# Tuning a minibinder against an archaeal nucleotidyl transferase domain protein

The target is an archaeal polymerase nucleotidyl transferase domain-containing protein.

Target sequence: MMIIGEEIVKCIESNEEEIRNLYLNYASLITDKLEETLQNALISVLLFGSAARGEAEEGSDIDILIVTEKFGSEGRFEVFNAIEKDLKASEEYQELKDNKLGTLISPVPLTPSEVKNNPSILLDMVTDGIILYDVDDFIENKMKNLRKKLKKMGSKKIFLDNKRYFWDLKPDYKMGEVVVI

Starting binder: MEVSVRVEVEESDDPERRLYDARSELTSDPDAPKAEWGLGAFSGDVSPEEIARAYARRALGLAEDATDITVRVVEREERPGYTRYTYRARYRRR

Co-folded model of the target and the binder:
């Protein structure tokens, strides 16, 4: 048995899980602050992208879907400005910094109506998104239905490199065919 | 030996439905596999050239991360509701 090779594999798997857990801790704090600020307007929060996959590096963004009934008068991102000071003062933020991981929040703020219109950004989270907050299973049900549709169509991820991809929605697509997503 | 692939990518102008329709065709070898079609949807920040490169890799039987392909646009055509890009992809076989 090659002990050295096994130890390297175990370290790699442990490192990815540790990175994901650091981001889950920070994203949970972000979720708590969003809940305090938006209260009953907040519908769902979902972490996605490299942070959710444990693949984040220095400079990686923290991709977060926020589904809310309303935004502030200063625009869709106002709530993040309001909580930024508390976030940057947190132990969770400092742990990311200490591990040389990216801390920039890249929010995707949507209304429930916009989510129902199937914006293409949902494809970025359908297989690896982690739900942090979800009133009445709103986003869970949306993700389940989208996954079923993708499976029925035979959709495949096509990787551009070891991290970025796009969806080939219908690999057996023929010119002129109507595809309903 | 150098092989080439023609890839057409149509990008919808609708920002809520950023969909691509892509077609690839080997142009350098008459015995090569025929063109394939795909209906793509992007995820994240993906360009028509990146889509064309991915379809060219698949048409040439290369790995998803192959880097030895050169891709250049040879035609760009704006139409109502979409833009069509025609790319030529080239790869040198050993």
């Amino acid at each position: 048995m090659m002990i050295i090779g096994e130890e390297i594999v175990k370290c790699i798997e442990s490192n990815e899980e540790e990175i994901r857990n650091l981001y889950l801790n920070y994203a949970s704090l972000i979720t708590d602050k969003l809940e305090e600020t938006l209260q009953n307007a907040l519908i769902s929060v979902l972490l996605f992208g490299s942070a959710a996959r444990g693949e984040a590096e220095e400079g990686s963004d923290i991709d977060i879907l926020i589904v809310t009934e309303k935004f502030g008068s200063e625009g869709r991102f106002e709530v993040f400005n309001a909580i930024e000071k508390d976030l940057k003062a947190s132990e969770e933020y400092q742990e990311l910094k200490d591990n040389k991981l990216g801390t920039l929040i890249s929010p995707v703020p949507l209304t429930p109506s916009e989510v129902k219109n199937n914006p293409s950004i949902l494809l970025d989270m359908v297989t690896d998104g982690i739900i942090l907050y979800d009133v009445d299973d709103f986003i869970e049900n949306k993700m389940k239905n989208l996954r079923k549709k993708l499976k029925k169509m035979g959709s495949k991820k096509i990787f551009l490199d070891n991290k970025r991809y796009f969806w080939d929605l219908k690999p057996d697509y023929k010119m002129g065919e109507v595809v309903v997503i | 030996m150098e092989v080439s692939v023609r890839v057409e990518v149509e990008e919808s102008d609708d920002p809520e439905r950023r969909l691509y329709d892509a077609r690839s065709e080997l142009t350098s070898d008459p015995d090569a596999p025929k063109a394939e079609w795909g209906l793509g949807a992007f995820s994240g920040d993906v360009s028509p050239e990146e889509i064309a490169r991915a379809y060219a890799r698949r048409a040439l039987g290369l790995a998803e991360d192959a880097t030895d392909i050169t891709v250049r646009v040879v035609e760009r055509e704006e139409r109502p509701g979409y833009t069509r890009y025609t790319y030529r992809a080239r790869y040198r076989r050993r």

Every structure here is predicted, and every claim about binding is inferred from those predictions rather than measured.

## The binder's loop at position 16

The first mutant carries E16I, and the modelled interaction gets stronger. The binder's Glu16 only grazes the target's Asn118, Pro119 and Ser120, whereas Ile16 hydrogen-bonds to Ser120 through its backbone. The branched, nonpolar side chain may help by settling the loop into a better position. This mutant becomes the parent, the best design so far and the base for the next swap.

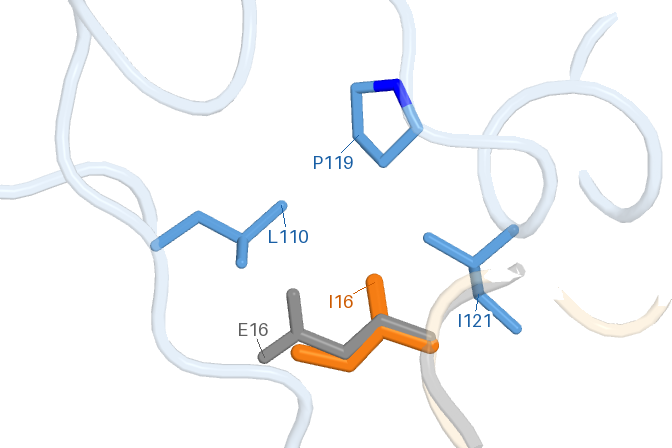
E16I near target Leu110, Pro119 and Ile121, with the old binder laid onto the new pose, the old side chain gray, the new one orange and target residues blue. Throughout, dashed lines are the polar contacts of just the one model drawn; the text follows the consensus of the predictions, so the two can differ.

## The first helix, the third strand and the loop between them

Next, Y55H in the first helix comes with E64R in a loop, and the modelled interaction weakens. His55 gives up Tyr55's packing against target Phe166, although Arg64 now rests on target Phe159. The binder also shifts: its Trp37 leaves target Tyr173 and Met175, and its Leu39 loses a backbone hydrogen bond with target Leu169. Neither swap can be blamed alone, and neither is kept.

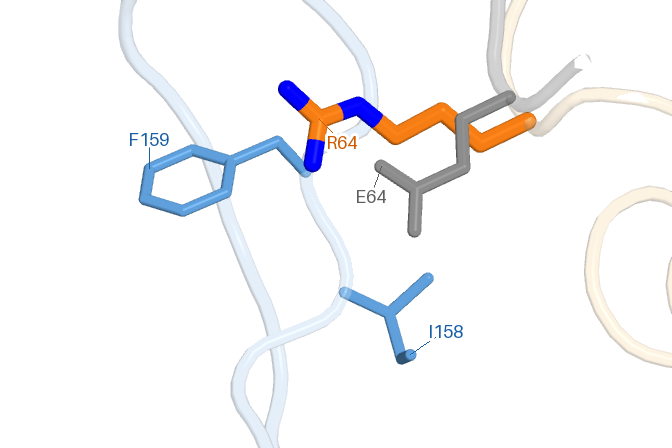
E64R beside target Ile158 and Phe159.

Pairing A41I in the third strand with R58F in the helix makes the modelled interaction far weaker. In the parent, Ala41 pairs backbone to backbone with target Trp167, and Arg58 forms a salt bridge with target Asp168. The mutant has no reliable predicted placement. Crowding by the branched isoleucine, loss of the charge pair, or both could be responsible.

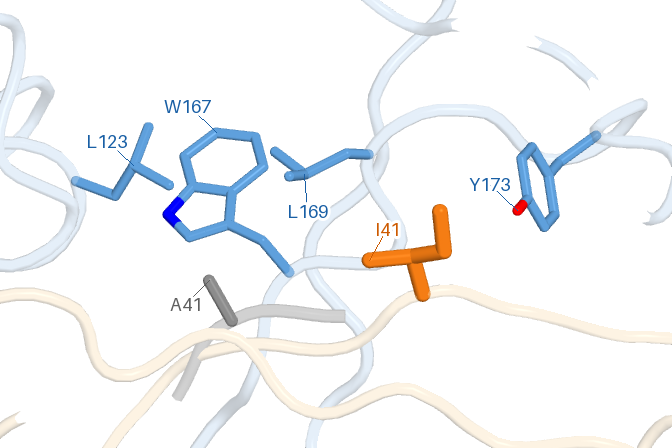
A41I laid onto the parent's pose, among target Leu123, Trp167, Leu169 and Tyr173.

With G40W, also in the third strand, the modelled interaction gets weaker. The binder's Gly40 hardly meets target Trp167, and with tryptophan there the docking becomes uncertain. Both of its neighbours pair with the target's backbone, so a large ring may obstruct the close approach they need.

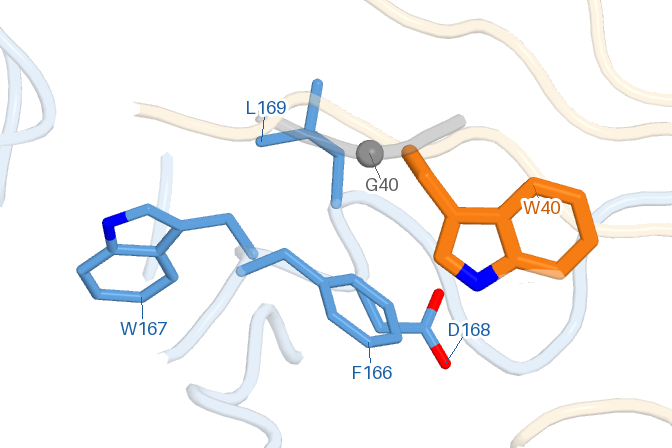
G40W alongside target Phe166, Trp167, Asp168 and Leu169.

The loop swap D45G and the helix swap I51V together weaken the modelled interaction. Gly45 keeps the backbone hydrogen bond to target Arg164, and Val51 still sits against target Phe166, but the binder's pose moves. These contacts don't explain the loss.

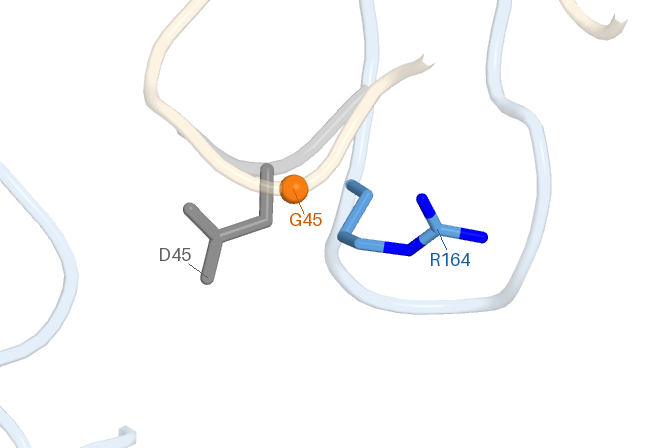
D45G next to target Arg164.

Back in the third strand, A41E strengthens the modelled interaction. Glu41 preserves the backbone pairing with target Trp167, adds a hydrogen bond to target Ser120, and lies against that serine and the target's Leu123 and Leu169. Glutamate plausibly suits this mixed site because its carbon stem can meet leucines while its tip accepts hydrogen bonds. Elsewhere, the binder's Arg17 gains a hold on target Asn118 and Pro119. The parent now carries E16I and A41E.

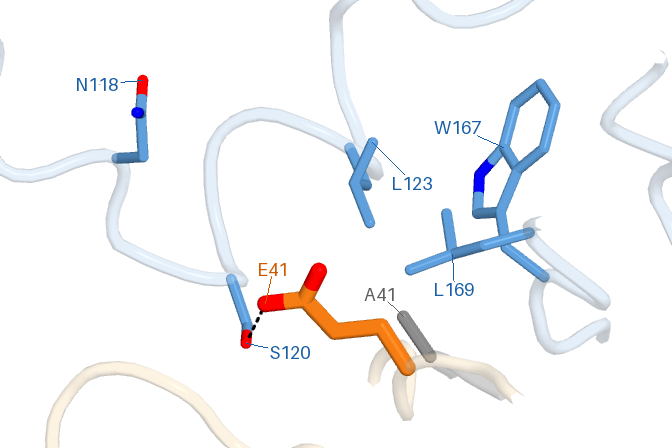
A41E among target Asn118, Ser120, Leu123, Trp167 and Leu169.

## Around the target's Pro119

The loop swap R17V leaves the modelled interaction much weaker. The parent's Arg17 lies along target Asn118 and Pro119 and hydrogen-bonds to the Asn118 backbone. Valine's side chain has neither the reach nor a hydrogen-bond donor, which may be why no dependable complex emerges.

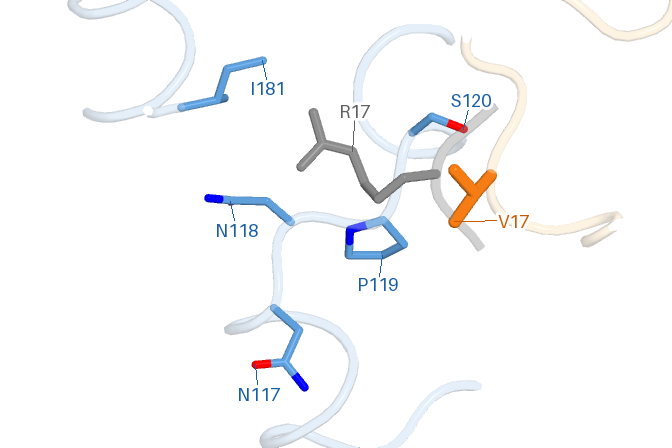
R17V with target Asn117, Asn118, Pro119, Ser120 and Ile181.

One position earlier, I16K sharply weakens the modelled interaction. In this parent, Ile16 rests on target Pro119 and shares a backbone hydrogen bond with target Ser120. With lysine, the binder cannot be placed with confidence. A flexible, charged side chain is probably a poor substitute against the nonpolar proline ring.

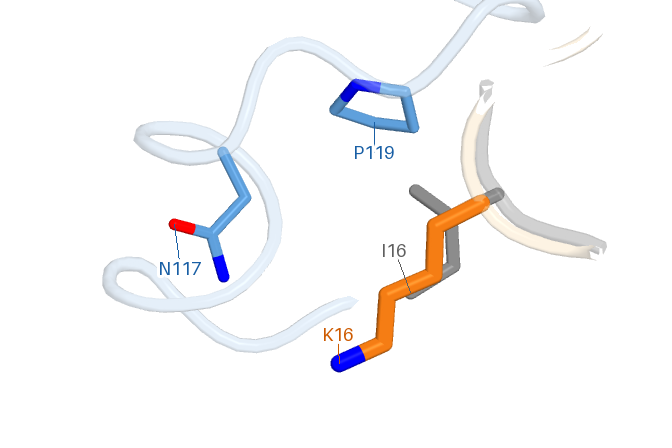
I16K laid onto the parent's pose, near target Asn117 and Pro119.

## Along the target from Arg164 to Val179

When the third strand takes L39E, the modelled interaction becomes far weaker. The binder's Leu39 pairs with the backbone of target Leu169 and tucks its side chain against target Tyr173 and Val179. The mutant finds no convincing pose, likely because pressing a carboxylate into this hydrophobic patch strips it of water with little in return.

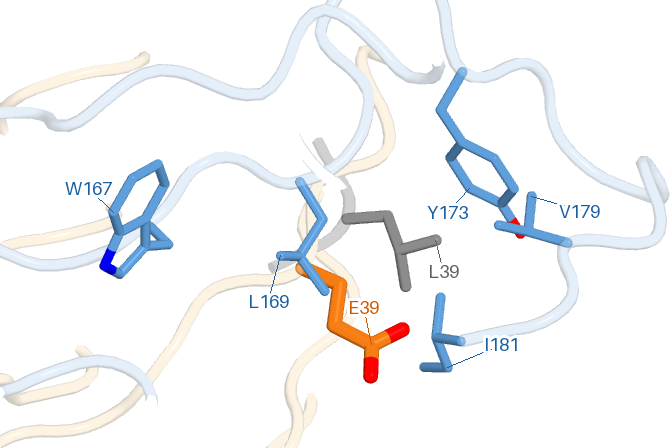
L39E laid onto the parent's pose, with target Trp167, Leu169, Tyr173, Val179 and Ile181.

The next mutant puts D45Y in the loop, and the modelled interaction gets much weaker. Asp45 only brushes target Arg164 in this parent, yet replacing it leaves the pose in doubt. So light a contact doesn't account for so large an effect, though a change in loop shape or charge might.

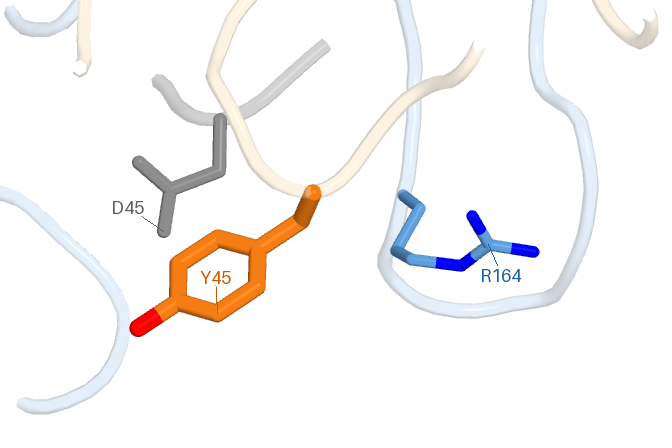
D45Y beside target Arg164.

Y55F removes just a hydroxyl from the helix, and it greatly weakens the modelled interaction. The parent's Tyr55 sets its ring against target Phe166 and hydrogen-bonds to target Asp168. Phenylalanine keeps the ring but yields no trustworthy pose, suggesting that the polar tip is an important part of the fit.

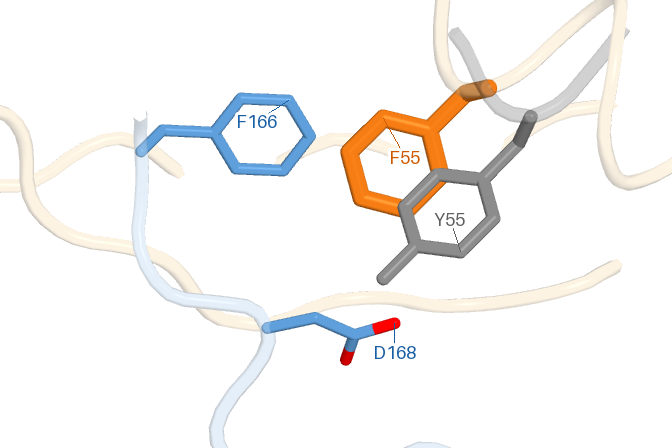
Y55F near target Phe166 and Asp168.

A turn earlier in the helix, I51F makes the modelled interaction far weaker. The binder's Ile51 nestles against target Phe166, while the mutant's placement is unresolved. Aromatic rings can pack well together, but this spot, shared with the binder's Ala54 and Tyr55, may lack room for another.

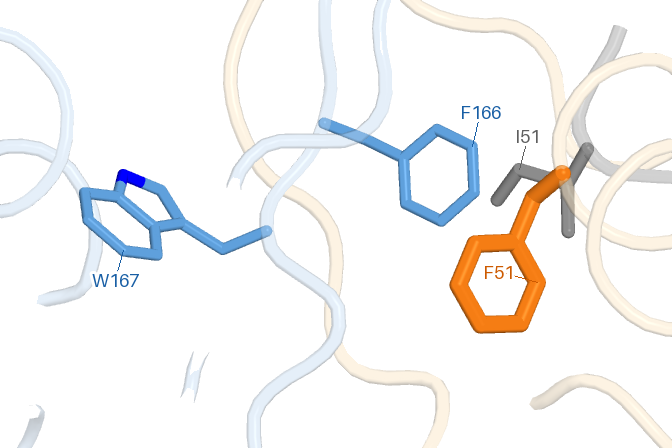
I51F by target Phe166 and Trp167.

## Beside the target's Tyr173

G38A adds a methyl group to the third strand, and the modelled interaction grows stronger. Gly38 skims target Tyr173, and Ala38 does little more, lightly touching target Asp168 too. Further along, the binder's Ser43 trades contact with target Tyr165 for target Ser120 and Ile121. Alanine may steady the strand, since it is less flexible than glycine, but its own contacts offer no clear explanation. The swap joins the parent.

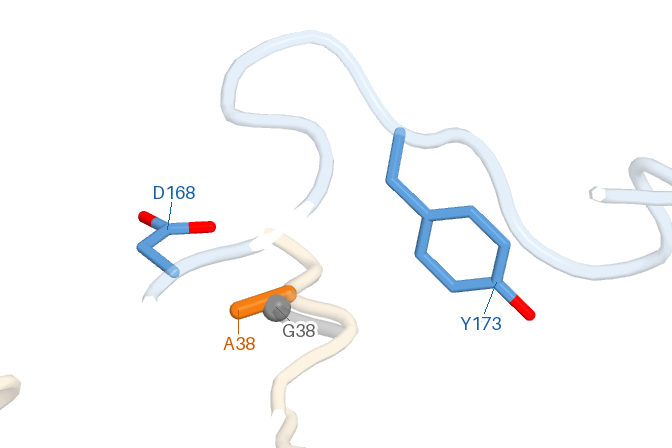
G38A near target Asp168 and Tyr173.

Combining E11L in the first strand with D21L in the second makes the modelled interaction far stronger. Binder position 11 has no lasting contact with the target before or after. Asp21 scarcely reaches target Tyr173, whereas Leu21 packs against both Tyr173 and Met175, giving the ring and the methionine a hydrophobic partner. That makes D21L the likelier contributor, although neither swap is tested alone. Both are carried forward.

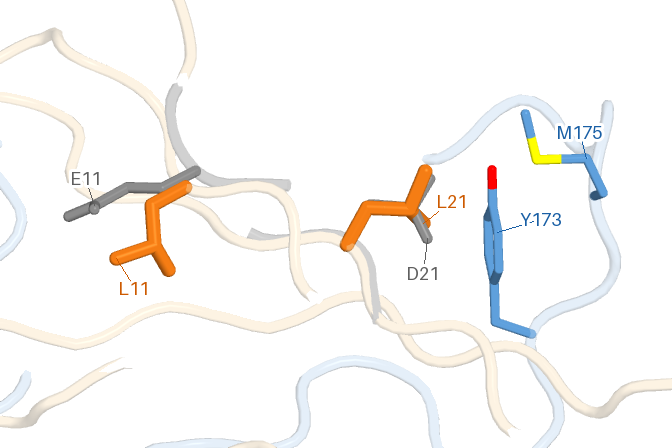
D21L and E11L, with target Tyr173 and Met175.

## Around the target's Ser120 and Asp168

With I16M in the loop and G40R in the third strand, the modelled interaction gets far weaker. The parent's Ile16 holds target Pro119 through packing and Ser120 through backbone hydrogen bonding, while its Gly40 lies just within reach of target Trp167, Asp168 and Leu169. No reliable pose survives. Methionine might loosen the loop and arginine might crowd the strand, but their effects can't be separated.

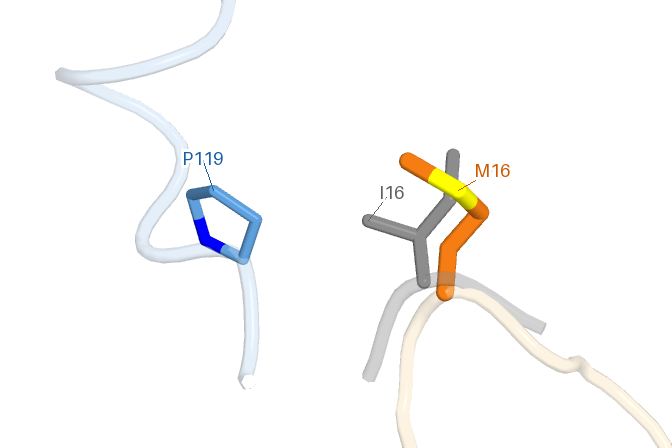
I16M laid onto the parent's pose, next to target Pro119.

Shortening a third-strand side chain with E41D weakens the modelled interaction. Asp41 keeps the same kinds of contact with the target's Ser120, Leu123, Trp167 and Leu169. The losses appear elsewhere, as the binder's Arg17, Phe42 and Ser43 stop packing against target Pro119, Phe166 and Ser120, respectively. Glutamate's extra carbon may let it reach its partners without pulling the rest of the binder out of place.

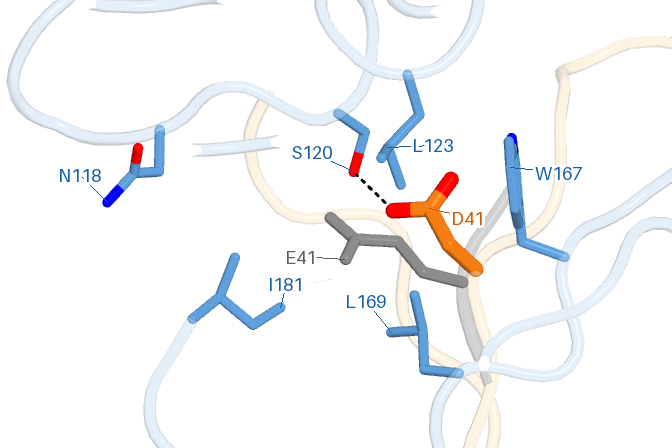
E41D among target Asn118, Ser120, Leu123, Trp167, Leu169 and Ile181.

R17V is tried on the current parent, and the modelled interaction again gets much weaker. Val17 merely grazes target Ser120, giving up arginine's contacts with Asn118 and Pro119. The binder's Ile16 loses its Pro119 packing and its backbone pairing with Ser120. Its Glu41 gains contact with target Trp167, but loses the Ser120 hydrogen bond and ends up near the like charge of target Asp124. Arg17 thus seems to help position its neighbours at the interface.

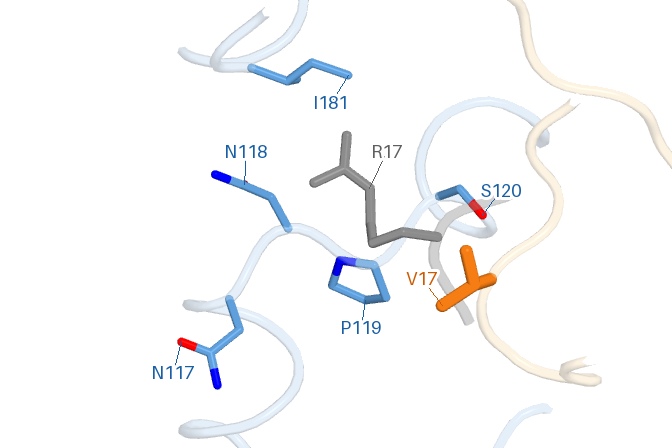
R17V beside target Asn117, Asn118, Pro119, Ser120 and Ile181.

In the helix, R58L gives a weaker modelled interaction. The parent's Arg58 by now makes only glancing contact with target Asp168 and Pro171, and Leu58 just reaches target Ile158. The binder's Glu64 gains packing on target Phe159, but its Phe42 and Val46 come off target Phe166, and its Tyr55 no longer packs against Asp168. Arginine may help orient the helix through attraction to that aspartate. The parent stays.

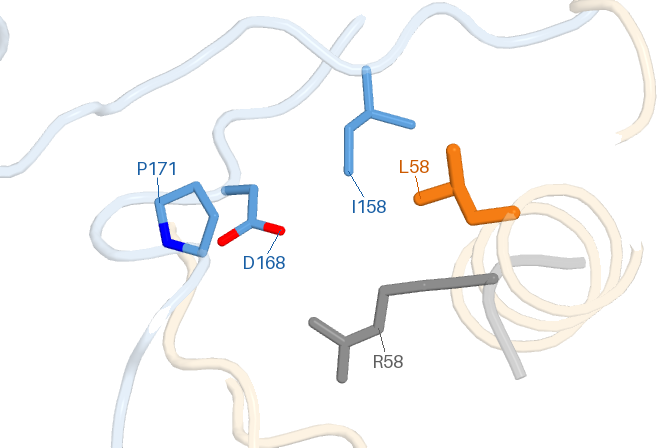
R58L near target Ile158, Asp168 and Pro171.

## The whole interface

The best design carries E11L, E16I, D21L, G38A and A41E. Its modelled interaction is far stronger than the starting binder's, and its interface is predicted with confidence.

Final binder: MEVSVRVEVELSDDPIRRLYLARSELTSDPDAPKAEWALGEFSGDVSPEEIARAYARRALGLAEDATDITVRVVEREERPGYTRYTYRARYRRR

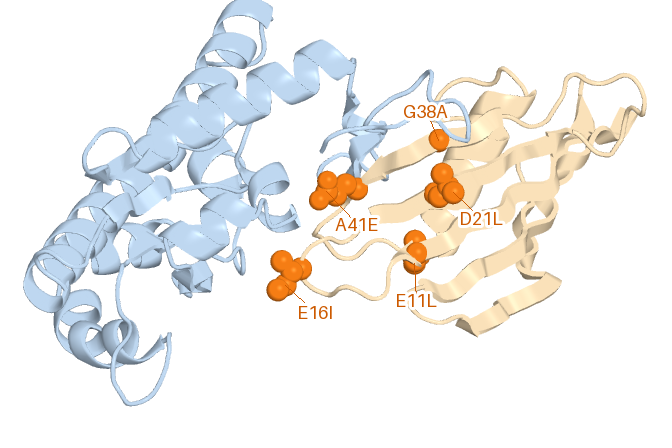
The final complex, with the target pale blue, the binder pale orange and the side chains that differ from the start as orange spheres.

The predictions favor a binder whose third strand pairs with the target's backbone, position 39 with Leu169 and position 41 with Trp167. The side chains there have different jobs: hydrophobic leucine at 39 meets target Tyr173 and Val179, while glutamate at 41 reaches target Ser120 and fares better than alanine or aspartate. Small residues suit the adjoining positions, with alanine at 38 and glycine at 40. Nearby, the binder's Leu21 and Trp37 give nonpolar cover to target Tyr173 and Met175.

Against the target's Asn118 to Ser120, the preferred loop offers nonpolar isoleucine at 16 and long, hydrogen-bonding arginine at 17. Target Phe166 is surrounded by the binder's Tyr20, Phe42, Val46, Ile51 and Ala54. Polar partners complete the interface, with the binder's Tyr55 bonding to target Asp168, its Ser43 to Asp124 and its Glu50 to Arg164.

The predictions disfavor lysine or glutamate at binder position 16, a negative charge at 39, large rings at 40, 45 or 51, aliphatic replacements for the arginines at 17 and 58, and loss of the hydroxyl at 55.